User: The target is a viral 30S ribosomal protein S21: MKYNAMIKRLQRRGLTKEDIAKVVAAKEKKAAENLAREAVYLGILNKERVHKYLAYEHRQLIKEGRRESCKQRKRRLRKEYLAKKRAA
The starting design is a 92-residue minibinder: MSESLEELFEELREEASDDPEAVALVEEMEGFAEEGRPREAYKAARRLFKHAERKFDESDDREVFRRAIRIFDKVVEIMIELTKEIEEELEQ

Here is the predicted structure of the unmutated complex.
């Protein structure tokens, strides 16, 4: 990253080259930390998108009759349990 | 450029192969990484993420959705590796 304007302002304020280098290094470190935080955040956002898409896909498959809903599954399992109980 | 980055770029290029705009961004990103310019590579990765985000948001096609998700995953992995390179450059 370029810091030319900041360096010139600090020079006019009388900071030494050593002090200016420390300020630039601190800015670079902060910028790198922000990039790392962004990458982590985008990973979290992507996981949320995956979950939302899978939920959408599940609903579409139920509408198309290609997947059993949770309520349908519970009803089917209940029926199977009761049938087994009567046969015993 | 690390071996893990090289592998990620190859995988990303394959996922993006049918989208010329995405391929161009992968090539730009890889070029910057090879030149030892990880900050510029990261910025290219950010643009590719936004490109994939637009395709994800605009599409009803399941295959387009799944490909965008795989691109998201690879771009994030690359971004994380690039931040490690940036941090290593700052540590002396």
């Amino acid at each position: 990253m370029k810091y030319n304007a900041m360096i010139k302002r600090l020079q006019r304020r009388g900071l030494t080259k050593e002090d200016i280098a420390k300020v630039v290094a601190a800015k670079e470190k902060k910028a790198a930390e922000n990039l790392a935080r962004e990458a982590v955040y985008l990973g979290i956002l992507n996981k949320e998108r995956v979950h939302k898409y899978l939920a959408y896909e599940h609903r579409q498959l139920i509408k198309e009759g290609r997947r059993e809903s949770c309520k349908q599954r519970k009803r089917r399992l209940r029926k199977e349990y009761l049938a087994k109980k009567r046969a015993a | 450029m690390s071996e893990s980055l090289e592998e990620l770029f190859e995988e990303l290029r394959e996922e993006a192969s049918d989208d010329p705009e995405a391929v161009a961004l992968v090539e730009e990103m890889e070029g910057f990484a090879e030149e030892g310019r990880p900050r510029e590579a990261y910025k290219a990765a950010r643009r590719l993420f936004k490109h994939a985000e637009r395709k994800f948001d605009e599409s009803d096609d399941r295959e387009v959705f799944r490909r965008a998700i795989r691109i998201f995953d690879k771009v994030v992995e690359i971004m994380i590796e690039l931040t490690k390179e940036i941090e290593e450059e700052l540590e002396q």
Where do they meet?

Model: Binder helices 3 and 4 lie along a mostly helical stretch of the target, from E28 to R66. There the target offers nonpolar side chains such as L35, L42 and V50, the ring of Y53, and polar or charged groups including E38, N46, R49 and E57. All structures and changes in binding described here are computed, and none is measured. Each candidate carries substitutions in the binder and is compared with the parent, the best design up to that point.

User: What does R46->K + R66->Q + I86->E do?

Model: It is predicted to destabilize the complex severely, so the starting design remains the parent. Binder R46 and R66 form salt bridges with target E38 and E57, while binder I86 grazes target A32 and L35. Glutamine cannot keep a salt bridge, and lysine has a shorter reach than arginine. The candidate cannot be placed reliably on the target, however, so its new contacts are unknown.

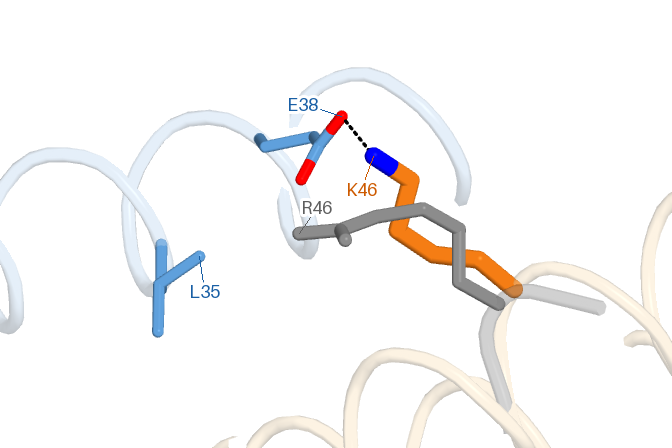
R46->K is shown near target L35 and E38, with the old side chain gray, the new one orange and target residues blue. Here and below, any dashes link polar atoms that lie close in one sampled model; the text goes by what most predictions agree on, which may be fewer bonds.

User: What about F65->K?

Model: This substitution is predicted to stabilize the complex, and the candidate becomes the parent. Both side chains rest against target Y53, so the contacts do not explain the gain. Possibly lysine's carbon chain covers the ring well enough while its charged tip suits the solvent.

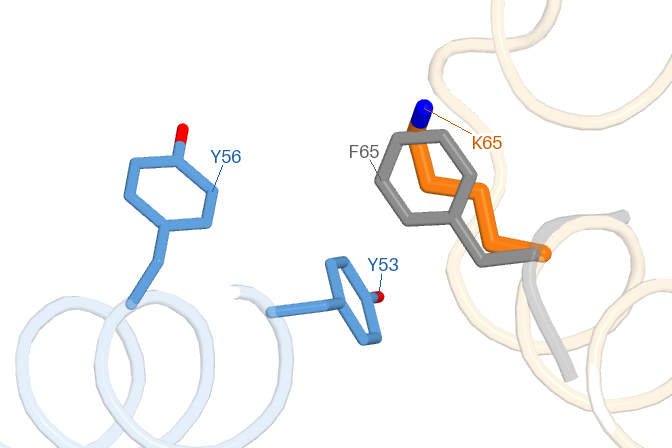
F65->K is shown with target Y53 and Y56.

User: And I69->L + T83->V?

Model: The pair is predicted to stabilize the complex, and both are carried forward. Binder L69 keeps isoleucine's contacts with target V50 and Y53 and also reaches target R49. Binder V83 meets target L35 and A36 as threonine does, but with a methyl replacing the hydroxyl. Either could improve the nonpolar fit, apparently outweighing a lost hydrogen bond between binder D73 and target N46.

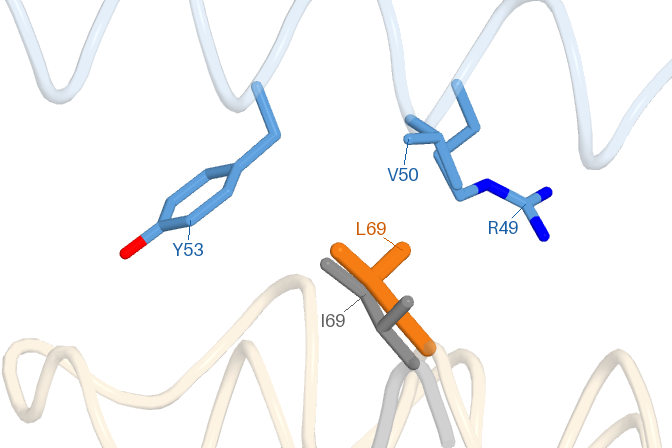
I69->L is shown among target R49, V50 and Y53.

User: How does K65->E + L69->P + E87->D fare?

Model: A large destabilization is predicted, and the parent stays. Binder P69 retains target V50 and makes a backbone hydrogen bond to target N46, but gives up target R49 and Y53. Binder E65 still touches target Y53, and position 87 remains marginal. Binder D73 regains its hydrogen bond, while binder R62 and R66 lose target E57. Proline distorting helix 4 is a plausible cause, though it is not tested alone.

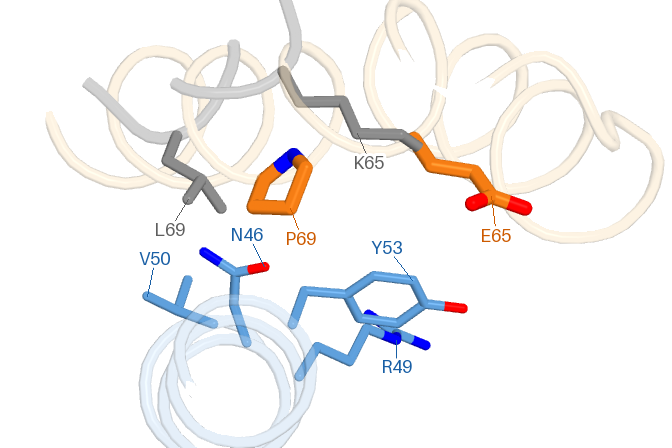
L69->P and K65->E are shown with target N46, R49, V50 and Y53.

User: What happens with F56->H + R66->K + I86->V?

Model: Predicted stability is essentially unchanged, so the parent is kept. Binder H56 holds target Y53 but loses target R49. Binder K66 preserves the salt bridge to target E57 and adds contact with Y53, while binder V86 stays peripheral. The salt bridge from binder R39 to target E28 disappears, as does binder R62's contact with target E57. These changes may be minor or may cancel.

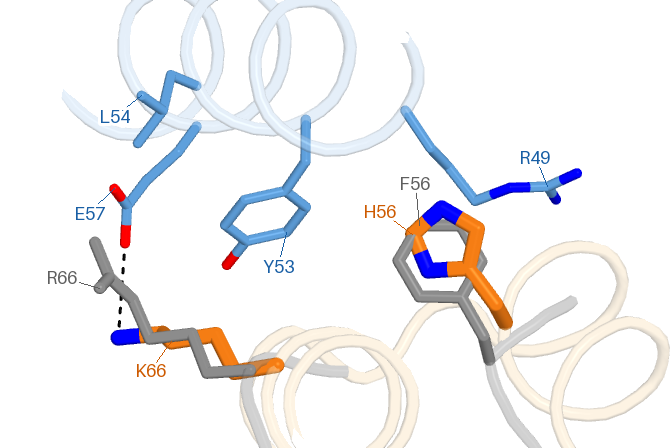
R66->K and F56->H are shown with target R49, Y53, L54 and E57.

User: What comes of L69->Y + V76->N + I86->M?

Model: The complex is predicted to be strongly destabilized, and none is kept. Of leucine's target partners, binder Y69 retains only V50. Binder N76 trades valine's fit against target L42 and G43 for a hydrogen bond to the backbone of target A39, and binder M79 loses target L42 too. Closer contact between binder M86 and target A32 and L35 seems unable to repay this loss of central packing.

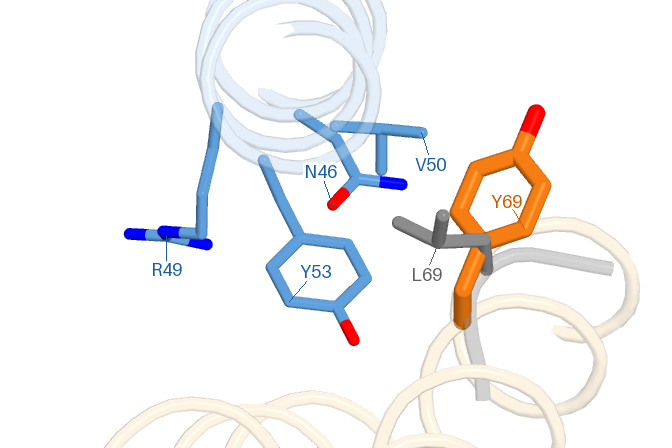
L69->Y is shown with target N46, R49, V50 and Y53.

User: And Y42->S + K65->T?

Model: This candidate is also predicted to destabilize the complex greatly, leaving the parent in place. Binder Y42 lies against target L35 and E38 and hydrogen bonds to both, while binder K65 rests on target Y53. No dependable arrangement emerges for the candidate. Shortening both side chains probably removes contact surface, but their effects cannot be separated.

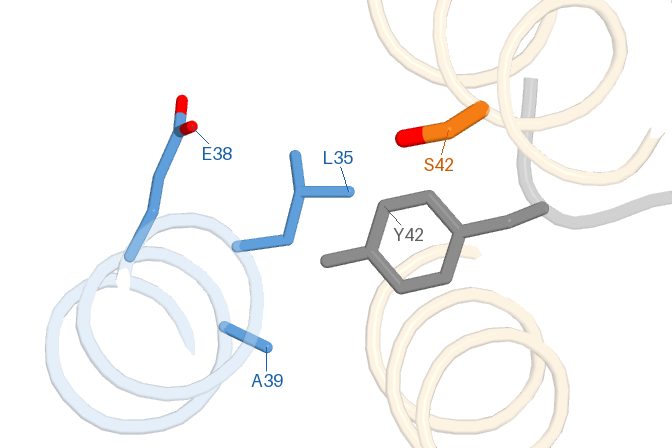
Y42->S is shown near target L35, E38 and A39.

User: What does E53->W + R62->I + F72->L give?

Model: It is predicted to destabilize the complex and is set aside. Binder W53 touches target L45 and R49 but forfeits glutamate's salt bridge to R49, although binder D57 forms one instead. Binder I62 escapes the like charge of target R66 but loses the salt bridge to target E64. Binder L72 keeps touching target N46, without phenylalanine's contact with target R49. The added nonpolar groups may be poor replacements for the charge pairs and ring.

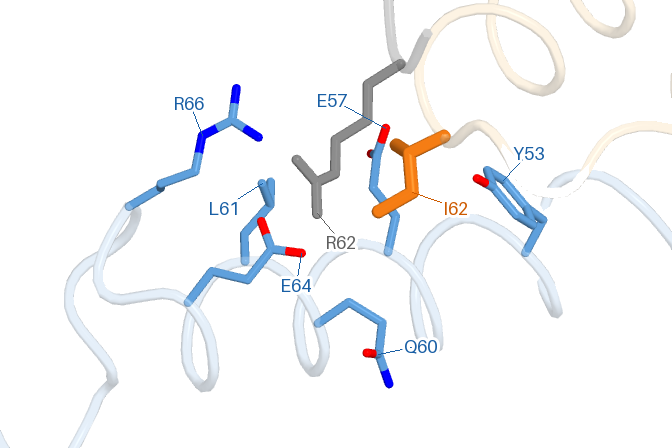
R62->I is shown with target Y53, E57, Q60, L61, E64 and R66.

User: What about K50->Y?

Model: No appreciable change in stability is predicted, and the parent stands. Binder K50 has no persistent target partner, and tyrosine only brushes target E38 and L42. Binder R39 loses its salt bridge to target E28. Position 50 appears too peripheral for the ring to add much.

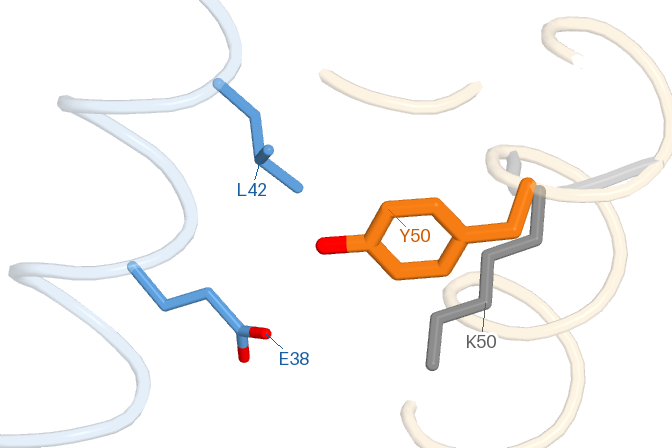
K50->Y is shown near target E38 and L42.

User: And V76->A?

Model: Alanine is predicted to destabilize the complex, so valine stays. Binder V76 fits against target L42 and G43, whereas alanine only skims target A39 and G43. Binder E53 also loses packing against target R49. Glycine has no side chain, so it probably leaves a hollow that valine fills and alanine cannot.

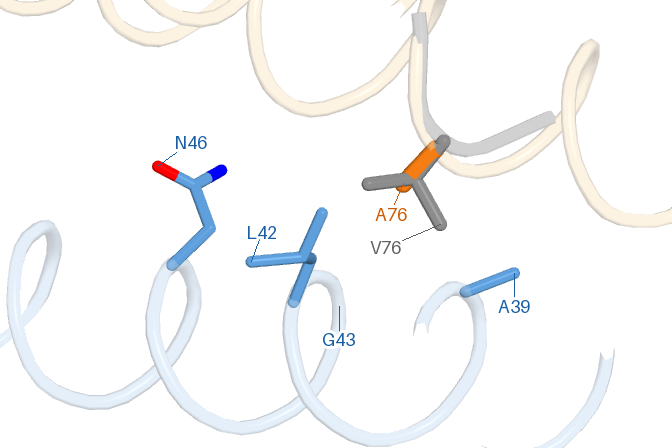
V76->A is shown with target A39, L42, G43 and N46.

User: How does Y42->F + F49->Y + F56->Q do?

Model: Together they are predicted to stabilize the complex, and all enter the new parent. Binder F42 still lies against target L35 and E38, without tyrosine's hydrogen bonds. Binder Y49 keeps target L42, rests against target R49 and hydrogen bonds to target N46 and R49. Binder Q56 largely withdraws from the interface. Meanwhile binder K65 gains target Y56 and binder R66 hydrogen bonds to target Y53, though binder R62 and F72 lose some packing. The hydroxyl of binder Y49 is an appealing explanation, but no candidate isolates it.

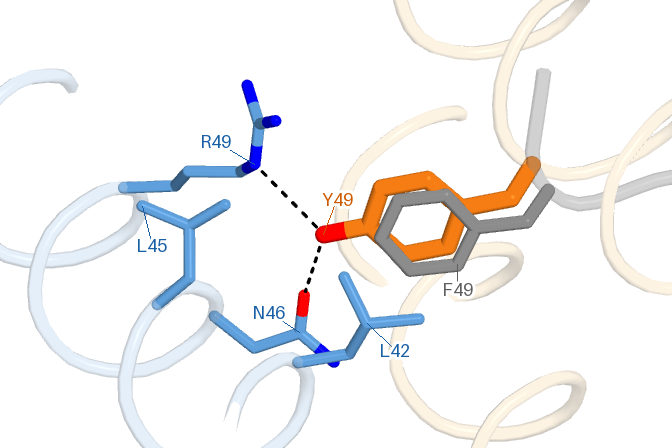
F49->Y is shown with target L42, L45, N46 and R49.

User: What is the effect of R62->W + R66->K + V76->H?

Model: The prediction is a destabilized complex, so the parent holds. Binder W62 spreads over target Y53, Y56 and E57 but gives up the salt bridge to target E64. Binder K66 loses target Y53 and hardly reaches E57. Binder H76 hydrogen bonds to the backbone of target A39 and loses target L42. Since lysine at 66 keeps its salt bridge in an earlier candidate, its loss here may depend on the neighboring residues.

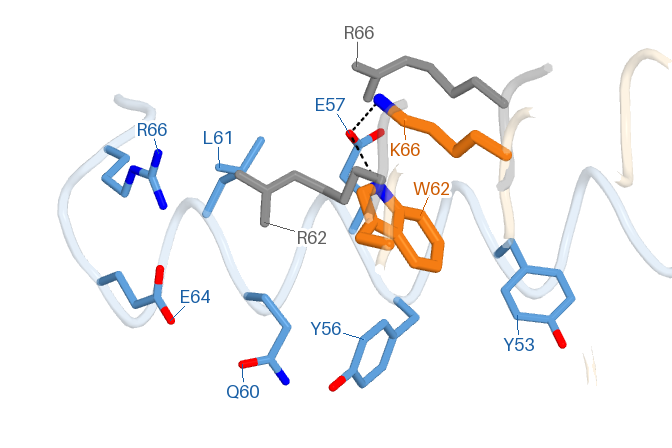
R62->W and R66->K are shown with target Y53, Y56, E57, Q60, L61, E64 and R66.

User: And L69->A + D73->E?

Model: These are predicted to destabilize the complex sharply and are dropped. Binder A69 only grazes target N46 and V50, where leucine spans target R49, V50 and Y53. Binder E73 lacks the hydrogen bond to target N46 that D73 makes in this parent. Binder Y49 also loses its hydrogen bonds, suggesting that a cavity at 69, the longer acid at 73, or both disturb the surrounding polar network.

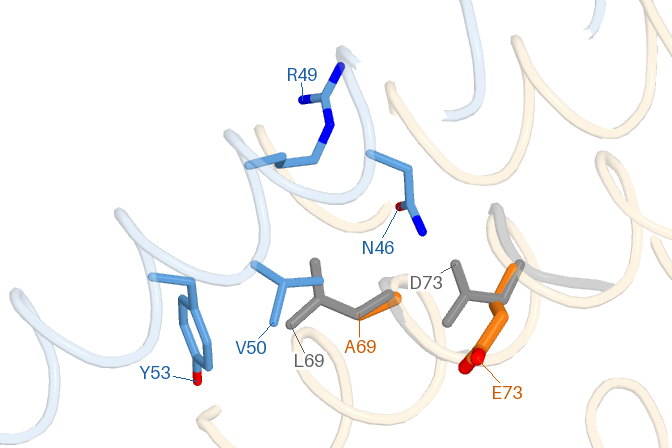
L69->A and D73->E are shown with target N46, R49, V50 and Y53.

User: What does R39->K do?

Model: It leaves predicted stability about the same and is not adopted. Binder R39 forms a salt bridge with target E28, which lysine scarcely reaches. This pair at the edge of the site seems to contribute little, perhaps because water competes for both charges.

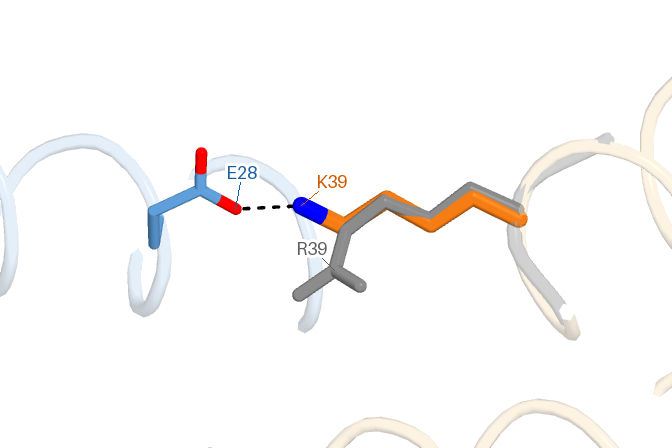
R39->K is shown with target E28.

User: What about M79->E?

Model: Glutamate is predicted to destabilize the complex heavily, so methionine remains. Binder M79 lies against target L42, while glutamate makes only glancing contact with target A39 and L42. Binder F42 also loses target E38. A charge facing this nonpolar patch probably sheds water without finding a partner.

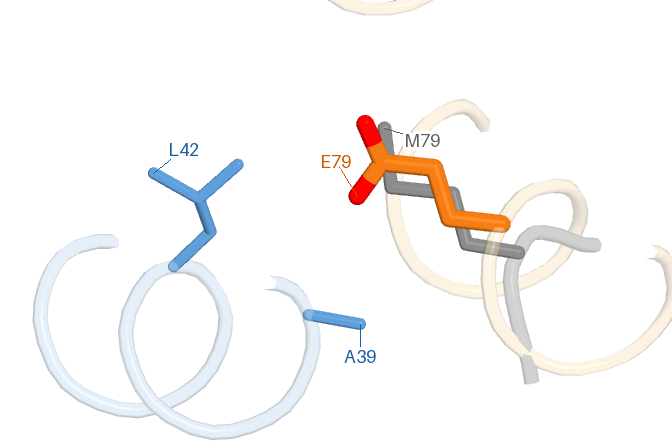
M79->E is shown with target A39 and L42.

User: And F72->Q?

Model: This is predicted to destabilize the complex, and the parent is retained. The binder's backbone hydrogen bond to target N46 survives, but glutamine replaces the ring's packing against target R49 with a hydrogen bond. Binder R66 also loses its hydrogen bond to target Y53. A broad aromatic face seems to suit that arginine better than an amide does.

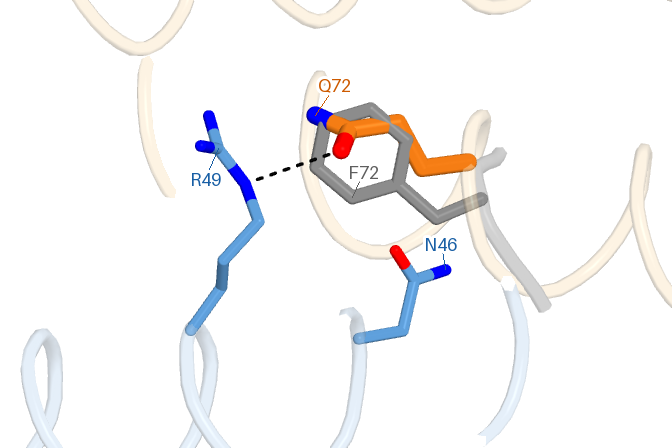
F72->Q is shown with target N46 and R49.

User: Which design is best overall?

Model: It is the one carrying Y42->F + F49->Y + F56->Q + F65->K + I69->L + T83->V. Its interface is modelled with confidence, and it is predicted to form a much more stable complex than the starting design.
Its sequence is: MSESLEELFEELREEASDDPEAVALVEEMEGFAEEGRPREAFKAARRLYKHAERKQDESDDREVKRRALRIFDKVVEIMIELVKEIEEELEQ

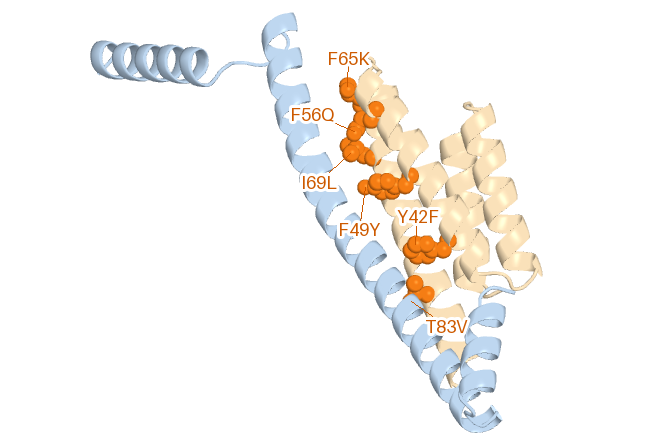
The whole final complex is shown with the target pale blue, the binder pale orange and side chains that differ from the start as orange spheres.

User: What does this target want from a binder?

Model: The predictions favor a well-filled, largely nonpolar center. Single substitutions support valine at binder 76 against target L42 and G43, methionine at 79 against target L42, phenylalanine at 72 against target R49, and lysine over phenylalanine at 65 beside target Y53. Combined substitutions point less directly to leucine at binder 69, valine at 83, an aromatic ring at 42, and tyrosine at 49 reaching target N46 and R49.

Around that center, the favored design pairs binder R46, E53, R62 and R66 with target E38, R49, E64 and E57 respectively, and binder D73 with target N46, though none is tested alone. Binder positions 39 and 50 look more forgiving. The predictions argue against shrinking binder 76, charging 79 or trading the ring at 72 for an amide, and more tentatively against proline, alanine or tyrosine at 69. A new hydrogen bond that costs central packing is generally a poor trade in these models.